Notes on a Minibinder for a Bacterial Cupin

The target is a cupin from Bacteria, and the sequence shown may be only one domain of it: MDNRSHREFHPVDPDDGWQVPSGYPDGIQQKVLAGGLDEGGRRGLRTRLLRFDPGSFTTRPFVHDYWEEVVLVSGDLEVGGQPFTPLTYACRPPGVAHGPFRSVGGCVLFEVHYFGPGEGDPA
The starting binder, a minibinder of 72 residues: SEEEEEQEIYDLNQDMLPNTKKGIEKTKKKVAAAKSAGESKETVEKLEAELKAYQNYAKAEKEEIAEIEASR

Structure prediction before any mutation:
């Protein structure tokens, strides 16, 4: 069901478990650290890394129905043309458009995605 | 609507393109300065890759604008 069993501090394997998320270009990949989302059922909790290869970019803003909290952990990121460096944090309620994104040197983001209490099936 | 979303993408790329062009020019100067200063091969290659990234951004932004204009 939820893949969120207890896992103490451990190294994250830099080579394994990367996949291009649906709707992303090949230069941007995710590595799910815990959990997952059921967007149709509007439930779940996902923790992931998102990695931009150097020079990668998107051309359109993203919008989604889940909450997103994100930290720029390493590298550089431009959002809507504005540059940022680590550590930089964003909290995005559902429906807030964000991006487009680009990273000249490449970057890694730490992201948590979730739906609020009472979203999806009744509690 | 599709028309509203397309207009937002158009406006965004139009707003971003001048900054991307400035990034190209700034990075060209960095490449020239690094070469003139005798910086390492690794440093120069990194700056040249950054320049290429900005050039690719500008190309993509121009292509989005042109594609939308052609569809009107």
């Amino acid at each position: 069901m939820d893949n969120r069993s207890h896992r103490e501090f451990h190294p994250v394997d830099p080579d394994d478990g990367w996949q291009v998320p649906s709707g992303y270009p090949d230069g941007i990949q995710q590595k799910v650290l815990a959990g997952g989302l059921d967007e149709g059922g509007r439930r779940g909790l996902r923790t992931r890394l998102l990695r931009f290869d150097p020079g990668s970019f998107t051309t359109r803003p993203f919008v989604h129905d889940y909450w997103e909290e994100v930290v720029l952990v390493s590298g550089d990121l431009e959002v809507g043309g504005q540059p940022f460096t680590p550590l930089t944090y964003a909290c995005r309620p559902p429906g807030v458009a964000h991006g487009p994104f680009r990273s000249v040197g490449g970057c890694v983001l730490f992201e948590v995605h979730y739906f609020g209490p009472g979203e999806g099936d009744p509690a | 609507s599709e028309e509203e979303e397309e207009q937002e993408i158009y406006d965004l790329n139009q707003d971003m393109l001048p900054n991307t062009k400035k990034g190209i020019e700034k990075t060209k100067k960095k490449v020239a300065a690094a070469k003139s200063a005798g910086e390492s091969k690794e440093t120069v290659e990194k700056l040249e890759a950054e320049l290429k990234a900005y050039q690719n951004y500008a190309k993509a932004e121009k292509e989005e604008i042109a594609e939308i204009e052609a569809s009107r």
The structures and the binding outcomes in these notes are all computed, not measured; however plausible they look, they are predictions only.

Round 1. Two mutations were made together on helix 2 of the binder: tyrosine 54 to arginine and tyrosine 57 to threonine. In the parent, Tyr54 hydrogen-bonded to the target's Glu78 and lay against its Val104. Tyr57 touched the target's Phe57, Arg102 and Val104, and its side chain hydrogen-bonded to the backbone of Ser103. Binding to the target was what we examined for this double variant, and the predicted result was a loss relative to the parent, which was kept. The model did not place the new side chains reliably. Threonine has no aromatic ring and much less surface than tyrosine, which may be part of the reason, but the pair cannot be split.

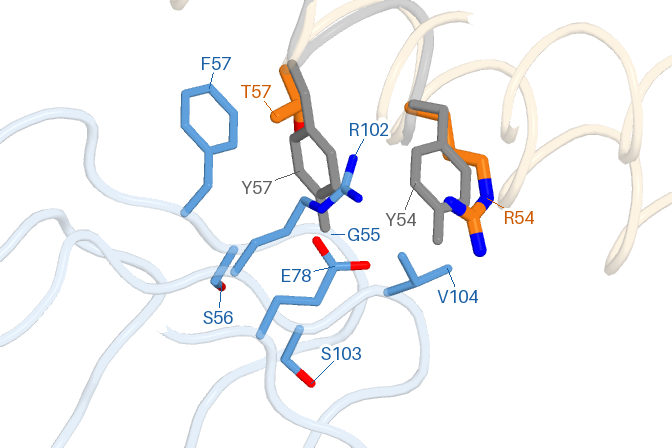
Close-up of tyrosine 57 to threonine and tyrosine 54 to arginine, with the old side chains in gray, the new ones in orange and target residues including Phe57, Glu78, Arg102 and Val104 in blue. These views use one predicted model apiece and draw its polar contacts as dashes; some don't hold up in repeat predictions, and the text doesn't count them.

Round 2. The mutation was asparagine 13 to serine, on helix 1 of the binder. Asn13 sat at the margin of the interface, making only slight contact with the target's Thr59. Set against the parent, the serine variant was predicted to be an equivalent binder of the target, so the parent stayed as it was. Ser13 made no lasting contact with the target in the model. Swapping one small polar residue for another, where little was touching to begin with, probably left little to lose.

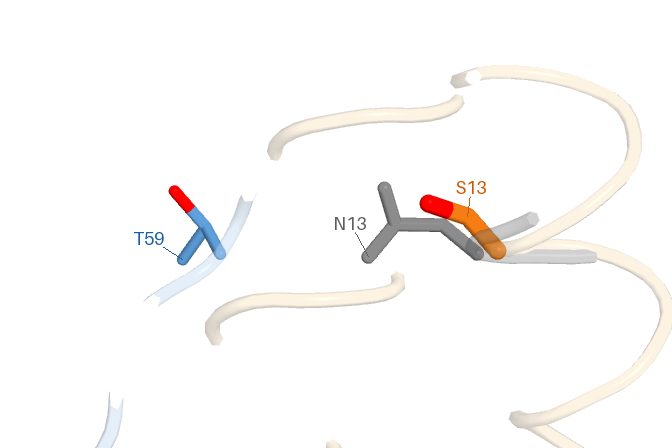
Close-up of asparagine 13 to serine, with the target's Thr59.

Round 3. Two helix 2 mutations came together: tyrosine 57 to arginine and glutamate 61 to phenylalanine. Tyr57 still had the contacts described in round 1, and Glu61 formed a salt bridge with the target's Arg102. The way I see it, this pair was a large loss for predicted binding, and the parent was kept. Neither new side chain was placed with confidence. A likely reason is charge: the target's Arg102 lost a negative partner at 61 while a positive side chain arrived at 57. How much each mutation contributed is unknown.

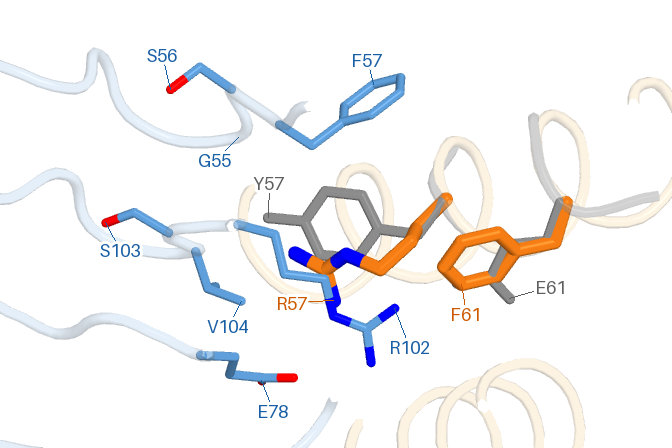
Close-up of tyrosine 57 to arginine and glutamate 61 to phenylalanine, the variant laid onto the earlier design's pose, with target residues including Phe57, Arg102 and Val104.

Round 4. Isoleucine 9 to phenylalanine was the next mutation, on helix 1. In the parent, Ile9 rested against the target's Arg60. We flagged this one as probably indistinguishable from the parent in predicted binding, and the parent was unchanged. Phe9 reached further than isoleucine had, touching the target's Thr59 and Pro61 as well as Arg60. Both residues are apolar, which may be what matters here; the extra contacts brought no predicted benefit.

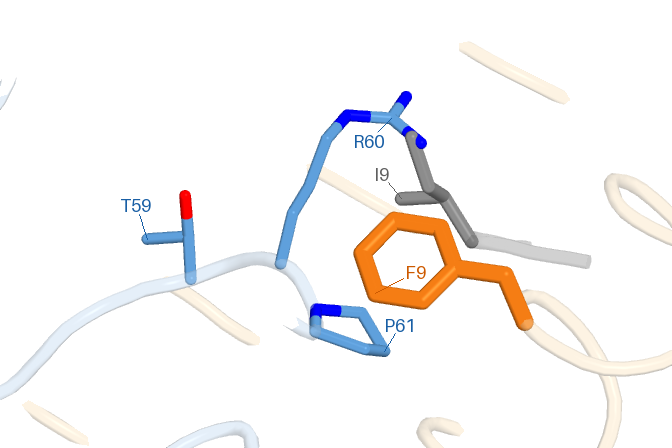
Close-up of isoleucine 9 to phenylalanine, with the target's Thr59, Arg60 and Pro61.

Round 5. Two more helix 2 mutations were paired: tyrosine 57 to methionine and glutamate 64 to arginine. Tyr57 held its place against the target's Phe57, Arg102 and Val104, with its hydrogen bond to the backbone of Ser103. Glu64 hydrogen-bonded to the target's Thr59 and lay against it. In this model, the pair appeared to leave the binder worse at binding the target, and the parent was kept. Neither new side chain had a trustworthy position. Methionine is apolar but not aromatic, and arginine reverses the charge of glutamate; either change could have hurt, and this round does not say which did.

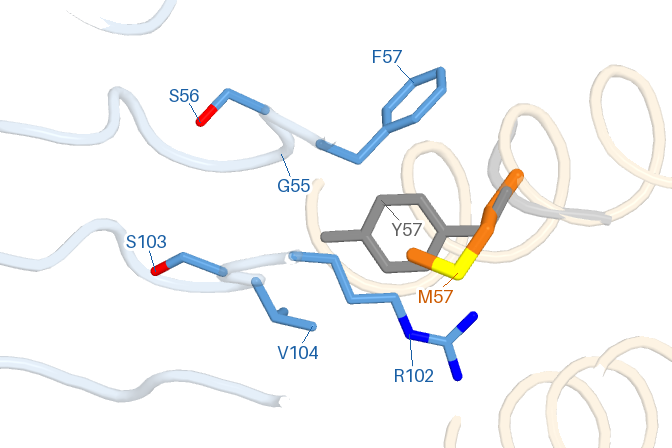
Close-up of tyrosine 57 to methionine, the variant laid onto the earlier design's pose, with target residues including Phe57, Arg102, Ser103 and Val104.

Round 6. Position 57 was then changed alone, tyrosine 57 to phenylalanine. This removes only the hydroxyl group, the polar end of a side chain that touched the target's Phe57, Arg102 and Val104 and hydrogen-bonded to the backbone of Ser103. With Phe57, the binder was predicted to grip the target better, and this variant became the new parent. The hydrogen bond to Ser103 was gone, but the ring kept its other contacts and added the target's Gly55. The inference is that an apolar aromatic ring suits this spot, beside the target's Phe57 and Val104, well enough to outweigh the lost hydrogen bond.

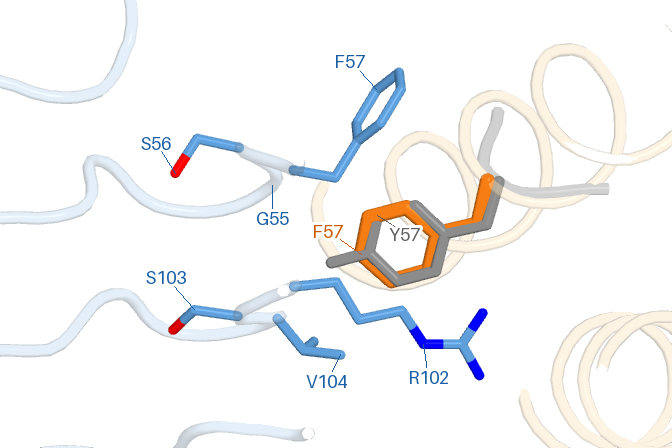
Close-up of tyrosine 57 to phenylalanine, with target residues including Gly55, Phe57, Arg102, Ser103 and Val104.

Round 7. With Phe57 in place, the mutation was glutamate 61 to aspartate, on helix 2. Glu61 made a salt bridge with the target's Arg102. Binding to the target was examined for the aspartate variant, and the predicted result was a gain over the parent, so Asp61 was carried forward alongside Phe57. Asp61 kept the salt bridge, and the binder's Met16, on helix 1, now touched Arg102 too. The negative charge was preserved on a shorter side chain. That shorter reach may suit the site better, though the contacts alone do not prove it.

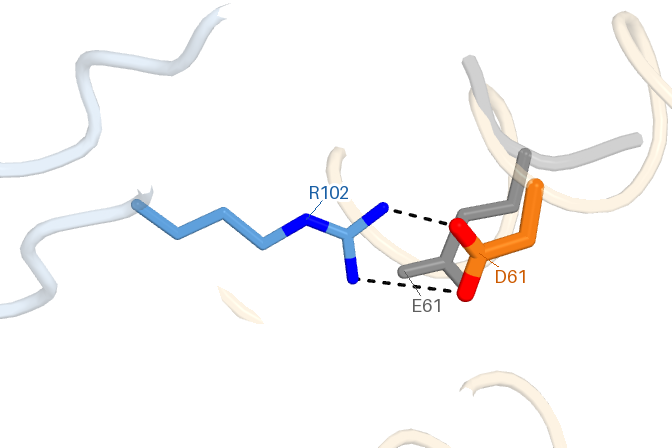
Close-up of glutamate 61 to aspartate, with the target's Arg102.

Round 8. The mutation was phenylalanine 57 to tryptophan, in the middle of helix 2. The parent's Phe57 lay against the target's Gly55, Phe57, Arg102 and Val104. Set against the parent, the tryptophan variant was predicted to be a weaker binder of the target, and Phe57 was retained. The contacts do not explain this: Trp57 kept all of those neighbors, added Ser103, and hydrogen-bonded to the backbone of Gly55. Tryptophan is larger than phenylalanine, so the cost may lie in fitting the extra bulk, but that is only a guess.

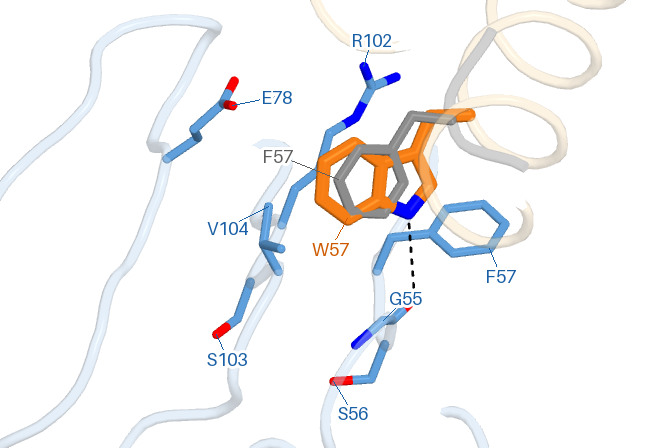
Close-up of phenylalanine 57 to tryptophan, with target residues including Gly55, Phe57, Arg102, Ser103 and Val104.

Round 9. One mutation fell on each helix: asparagine 13 to histidine on helix 1 and tyrosine 54 to arginine on helix 2. In this parent, Asn13 had only a glancing contact with the target's Arg102, and Tyr54 lay against Val104. The way I see it, the pair was a gain for predicted binding, and both mutations were carried forward. His13 now touched the target's Thr59 and hydrogen-bonded to its backbone, while Arg54 still lay against Val104. The new polar contact from histidine is the visible difference and may have helped, but the two mutations were never tested apart, so they share the credit.

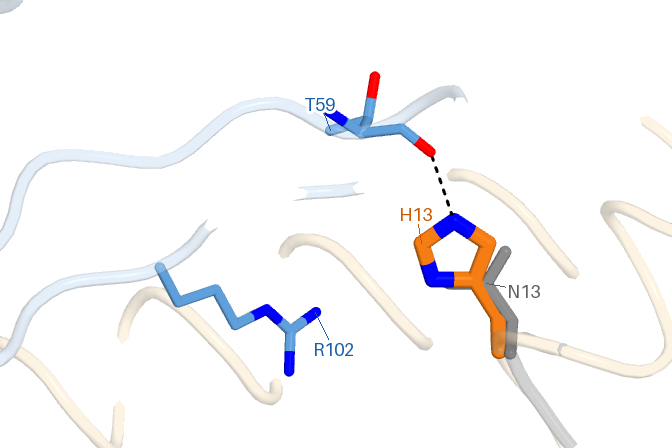
Close-up of asparagine 13 to histidine, with the target's Thr59 and Arg102.

Round 10. Glutamate 50 to glutamine, near the start of helix 2, was tried on the parent that now held His13, Arg54, Phe57 and Asp61. Glu50 rested against the target's Val104. We flagged it as probably indistinguishable from the parent in predicted binding, and Glu50 stayed. Gln50 kept the contact with Val104. Glutamine is close to glutamate in size and still polar but carries no charge, so the negative charge seems to matter little here.

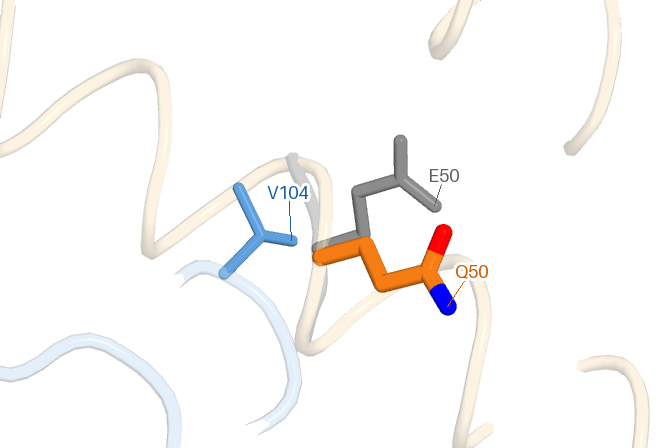
Close-up of glutamate 50 to glutamine, with the target's Val104.

Round 11. The mutation was lysine 29 to arginine, far along helix 1. Lys29 had no lasting contact with the target. In this model, the change appeared to leave the binder no better or worse at binding the target, and the parent was kept. Arg29 found no lasting contact either. Both side chains are positively charged, and at a position away from the target such a conservative swap would be expected to do little.

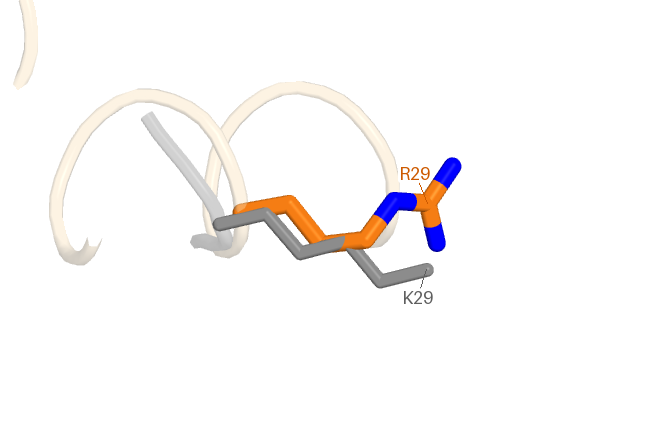
Close-up of lysine 29 to arginine, where no target residue is close enough to be drawn.

Round 12. Aspartate 15 to tyrosine, on helix 1, was combined with glutamate 50 to glutamine, on helix 2. Asp15 made no lasting contact with the target; Glu50 lay against the target's Val104. With both mutations, the binder was predicted to grip the target about the same, and neither was carried forward. Tyr15 met the target's Gly81 and hydrogen-bonded to Gln82, while Gln50 stayed against Val104. The larger aromatic side chain did gain contacts, but they may lie too near the edge of the interface to count for much.

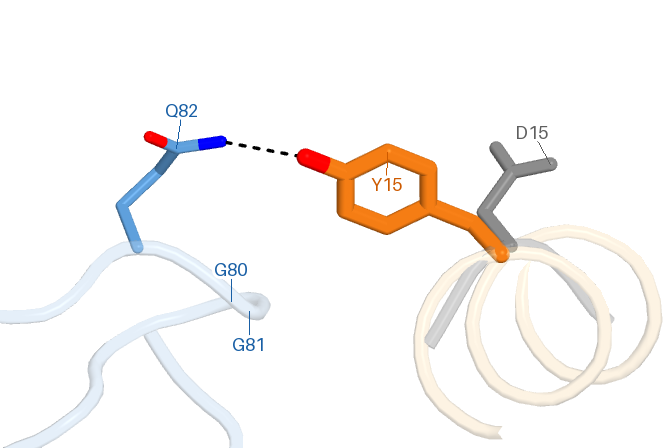
Close-up of aspartate 15 to tyrosine, with the target's Gly80, Gly81 and Gln82.

Round 13. Glutamate 6 to methionine was made near the beginning of helix 1. Glu6 had no lasting contact with the target. Binding was examined for the methionine variant, and the predicted result was parity with the parent, which was left unchanged. Met6 now lay against the target's Arg60. An apolar side chain has no charge to offer an arginine, so this contact may be worth little.

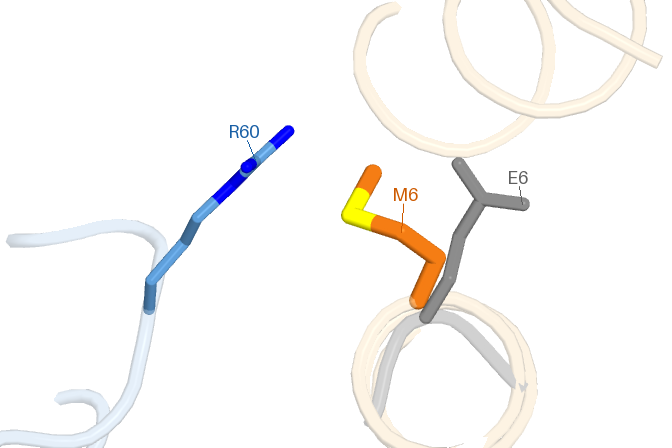
Close-up of glutamate 6 to methionine, with the target's Arg60.

Round 14. Two mutations were combined, histidine 13 to lysine on helix 1 and phenylalanine 57 to leucine on helix 2. His13 touched the target's Thr59 and hydrogen-bonded to its backbone. Phe57 lay against the target's Gly55, Phe57, Arg102 and Val104, and its own backbone hydrogen-bonded to Arg102. Set against the parent, the double variant was predicted to be a far weaker binder of the target, and it was dropped. The model gave no dependable position for either new side chain. Leucine is apolar but has no aromatic ring, which may have mattered at 57, though Lys13 could equally share the blame.

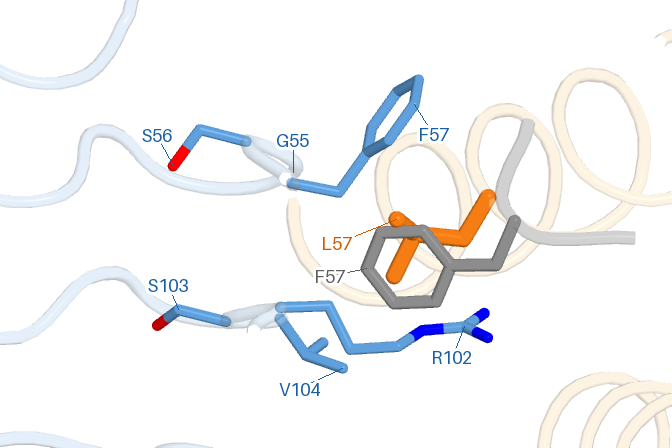
Close-up of phenylalanine 57 to leucine, with target residues including Gly55, Phe57, Arg102 and Val104.

Round 15. Aspartate 15 to tyrosine returned, this time alone. Asp15 still had no lasting contact with the target. The way I see it, this was a non-event for predicted binding, and Asp15 stayed. Tyr15 again touched the target's Gly81 and hydrogen-bonded to Gln82, and the binder's Met16 came up against Gly80. This agrees with round 12: the new contacts form in the model, yet they bring no predicted gain, and the contacts themselves do not say why.

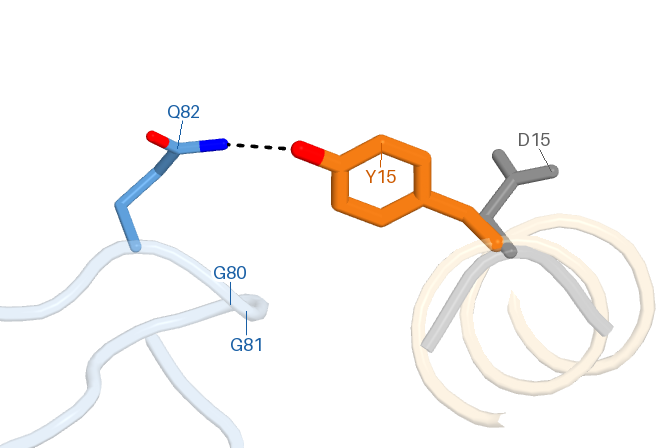
Close-up of aspartate 15 to tyrosine as a single mutation, with the target's Gly80, Gly81 and Gln82.

Round 16. Position 50 on helix 2 was revisited with glutamate 50 to leucine. Glu50 lay against the target's Val104. We flagged the leucine variant as probably looser than the parent in predicted binding, and Glu50 was kept. Leu50 still touched Val104, and the binder's Phe57 picked up a contact with the target's Ser103. Since glutamine had been tolerated here, the likelier problem is the loss of polarity rather than the loss of charge.

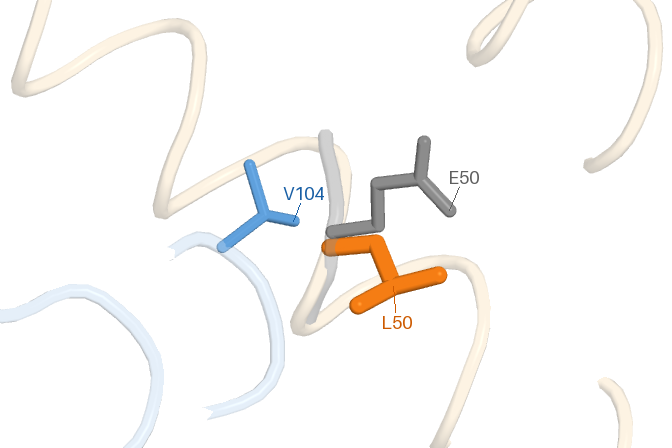
Close-up of glutamate 50 to leucine, with the target's Val104.

Round 17. The mutation was glutamate 67 to aspartate, toward the end of helix 2. Glu67 only grazed the target's Arg60. In this model, the change appeared to leave the binder no better or worse at binding the target, and the parent remained. Asp67 lost even that slight touch, while the binder's Met16 gained a contact with the target's Gly80. Aspartate keeps the negative charge but is shorter, and the contact it gave up was probably too weak to matter.

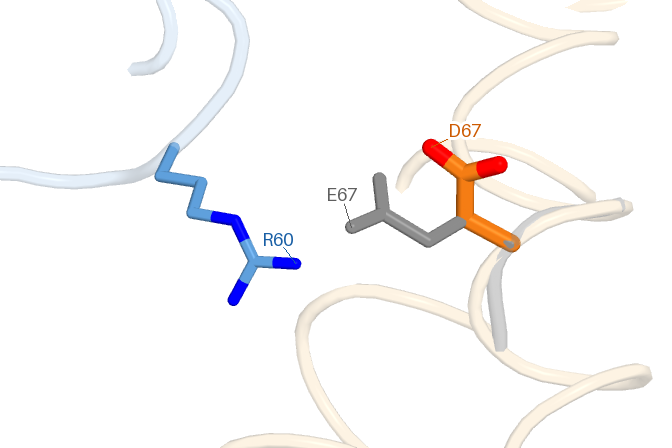
Close-up of glutamate 67 to aspartate, with the target's Arg60.

Round 18. Asparagine 56 to glutamine was next, on helix 2 beside the important position 57. Asn56 had a slight contact with the target's Phe57. With Gln56, the binder was predicted to grip the target about the same, so Asn56 was kept. Gln56 made an equally faint contact, now with the target's Gly55, and the binder's Phe57 also reached Ser103. The two side chains carry the same polar group and differ mainly in length, which fits so small an effect.

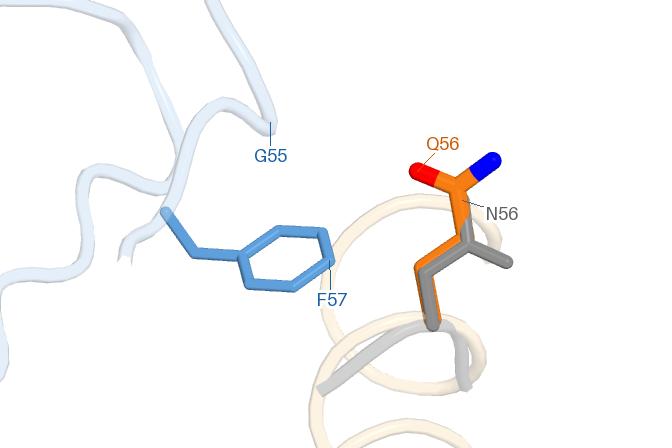
Close-up of asparagine 56 to glutamine, with the target's Gly55 and Phe57.

Round 19. Two helix 1 mutations were made together: lysine 26 to threonine and alanine 33 to glutamate. Neither Lys26 nor Ala33 had any lasting contact with the target. Binding was examined for the double variant, and the predicted result was parity with the parent, which was kept. Thr26 and Glu33 made no lasting contact either. Both mutations altered charge, but apparently too far from the target to affect predicted binding.

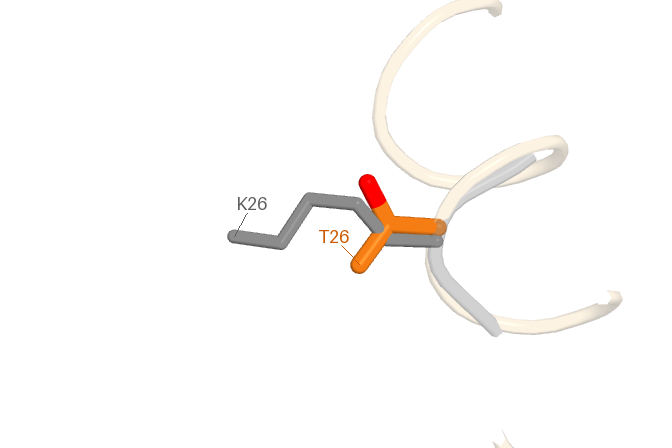
Close-up of lysine 26 to threonine, where no target residue is close enough to be drawn.

The best design overall was therefore the parent set in round 9, which differs from the start by His13, Arg54, Phe57 and Asp61. It was predicted to bind far better than the starting design, with a confidently modelled interface.
The final binder: SEEEEEQEIYDLHQDMLPNTKKGIEKTKKKVAAAKSAGESKETVEKLEAELKARQNFAKADKEEIAEIEASR

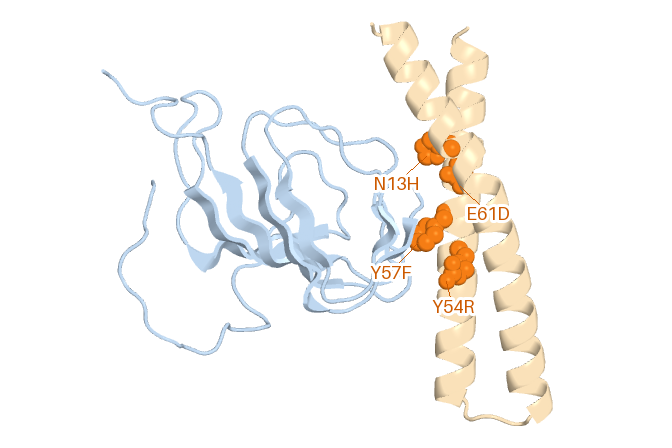
The whole final complex, with the target in pale blue, the binder in pale orange and the side chains that differ from the start as orange spheres.

What does this target want from a binder? The predictions favor, first, a phenylalanine at binder position 57, set among the target's Gly55, Phe57, Arg102 and Val104. Tyrosine worked less well there, and tryptophan fell short of phenylalanine despite touching more. Threonine, arginine, methionine and leucine all appeared in losing variants, but always with a second mutation, so the case against each is suggestive only.

Second, they favor a short acid at position 61 to pair with the target's Arg102. Aspartate was preferred to glutamate; phenylalanine there was part of a heavy predicted loss. Glu64, which in the final model forms a salt bridge with the target's Arg60 and lies against Thr59, also looks worth keeping, though arginine was tried there only alongside a change at 57.

Third, histidine at 13, near the target's Thr59, and arginine at 54, against Val104, are favored as a pair; which one matters more is unknown. Position 50, also beside Val104, should stay polar, since glutamine matched glutamate and leucine did worse. Position 9, against Arg60, accepted either isoleucine or phenylalanine. Leu12, Met16, Thr20 and Ala60 also touch the target but were never varied, so their preferences remain untested.

Finally, avoid judging a mutation by its contacts alone. Tyr15 and Met6 gained contacts for no predicted benefit, and Trp57 gained them at a predicted loss. Changes at positions 26, 29 and 33, away from the target, made no predicted difference. On this evidence, effort is better spent on the center of the interface, matching ring to apolar patch and acid to arginine.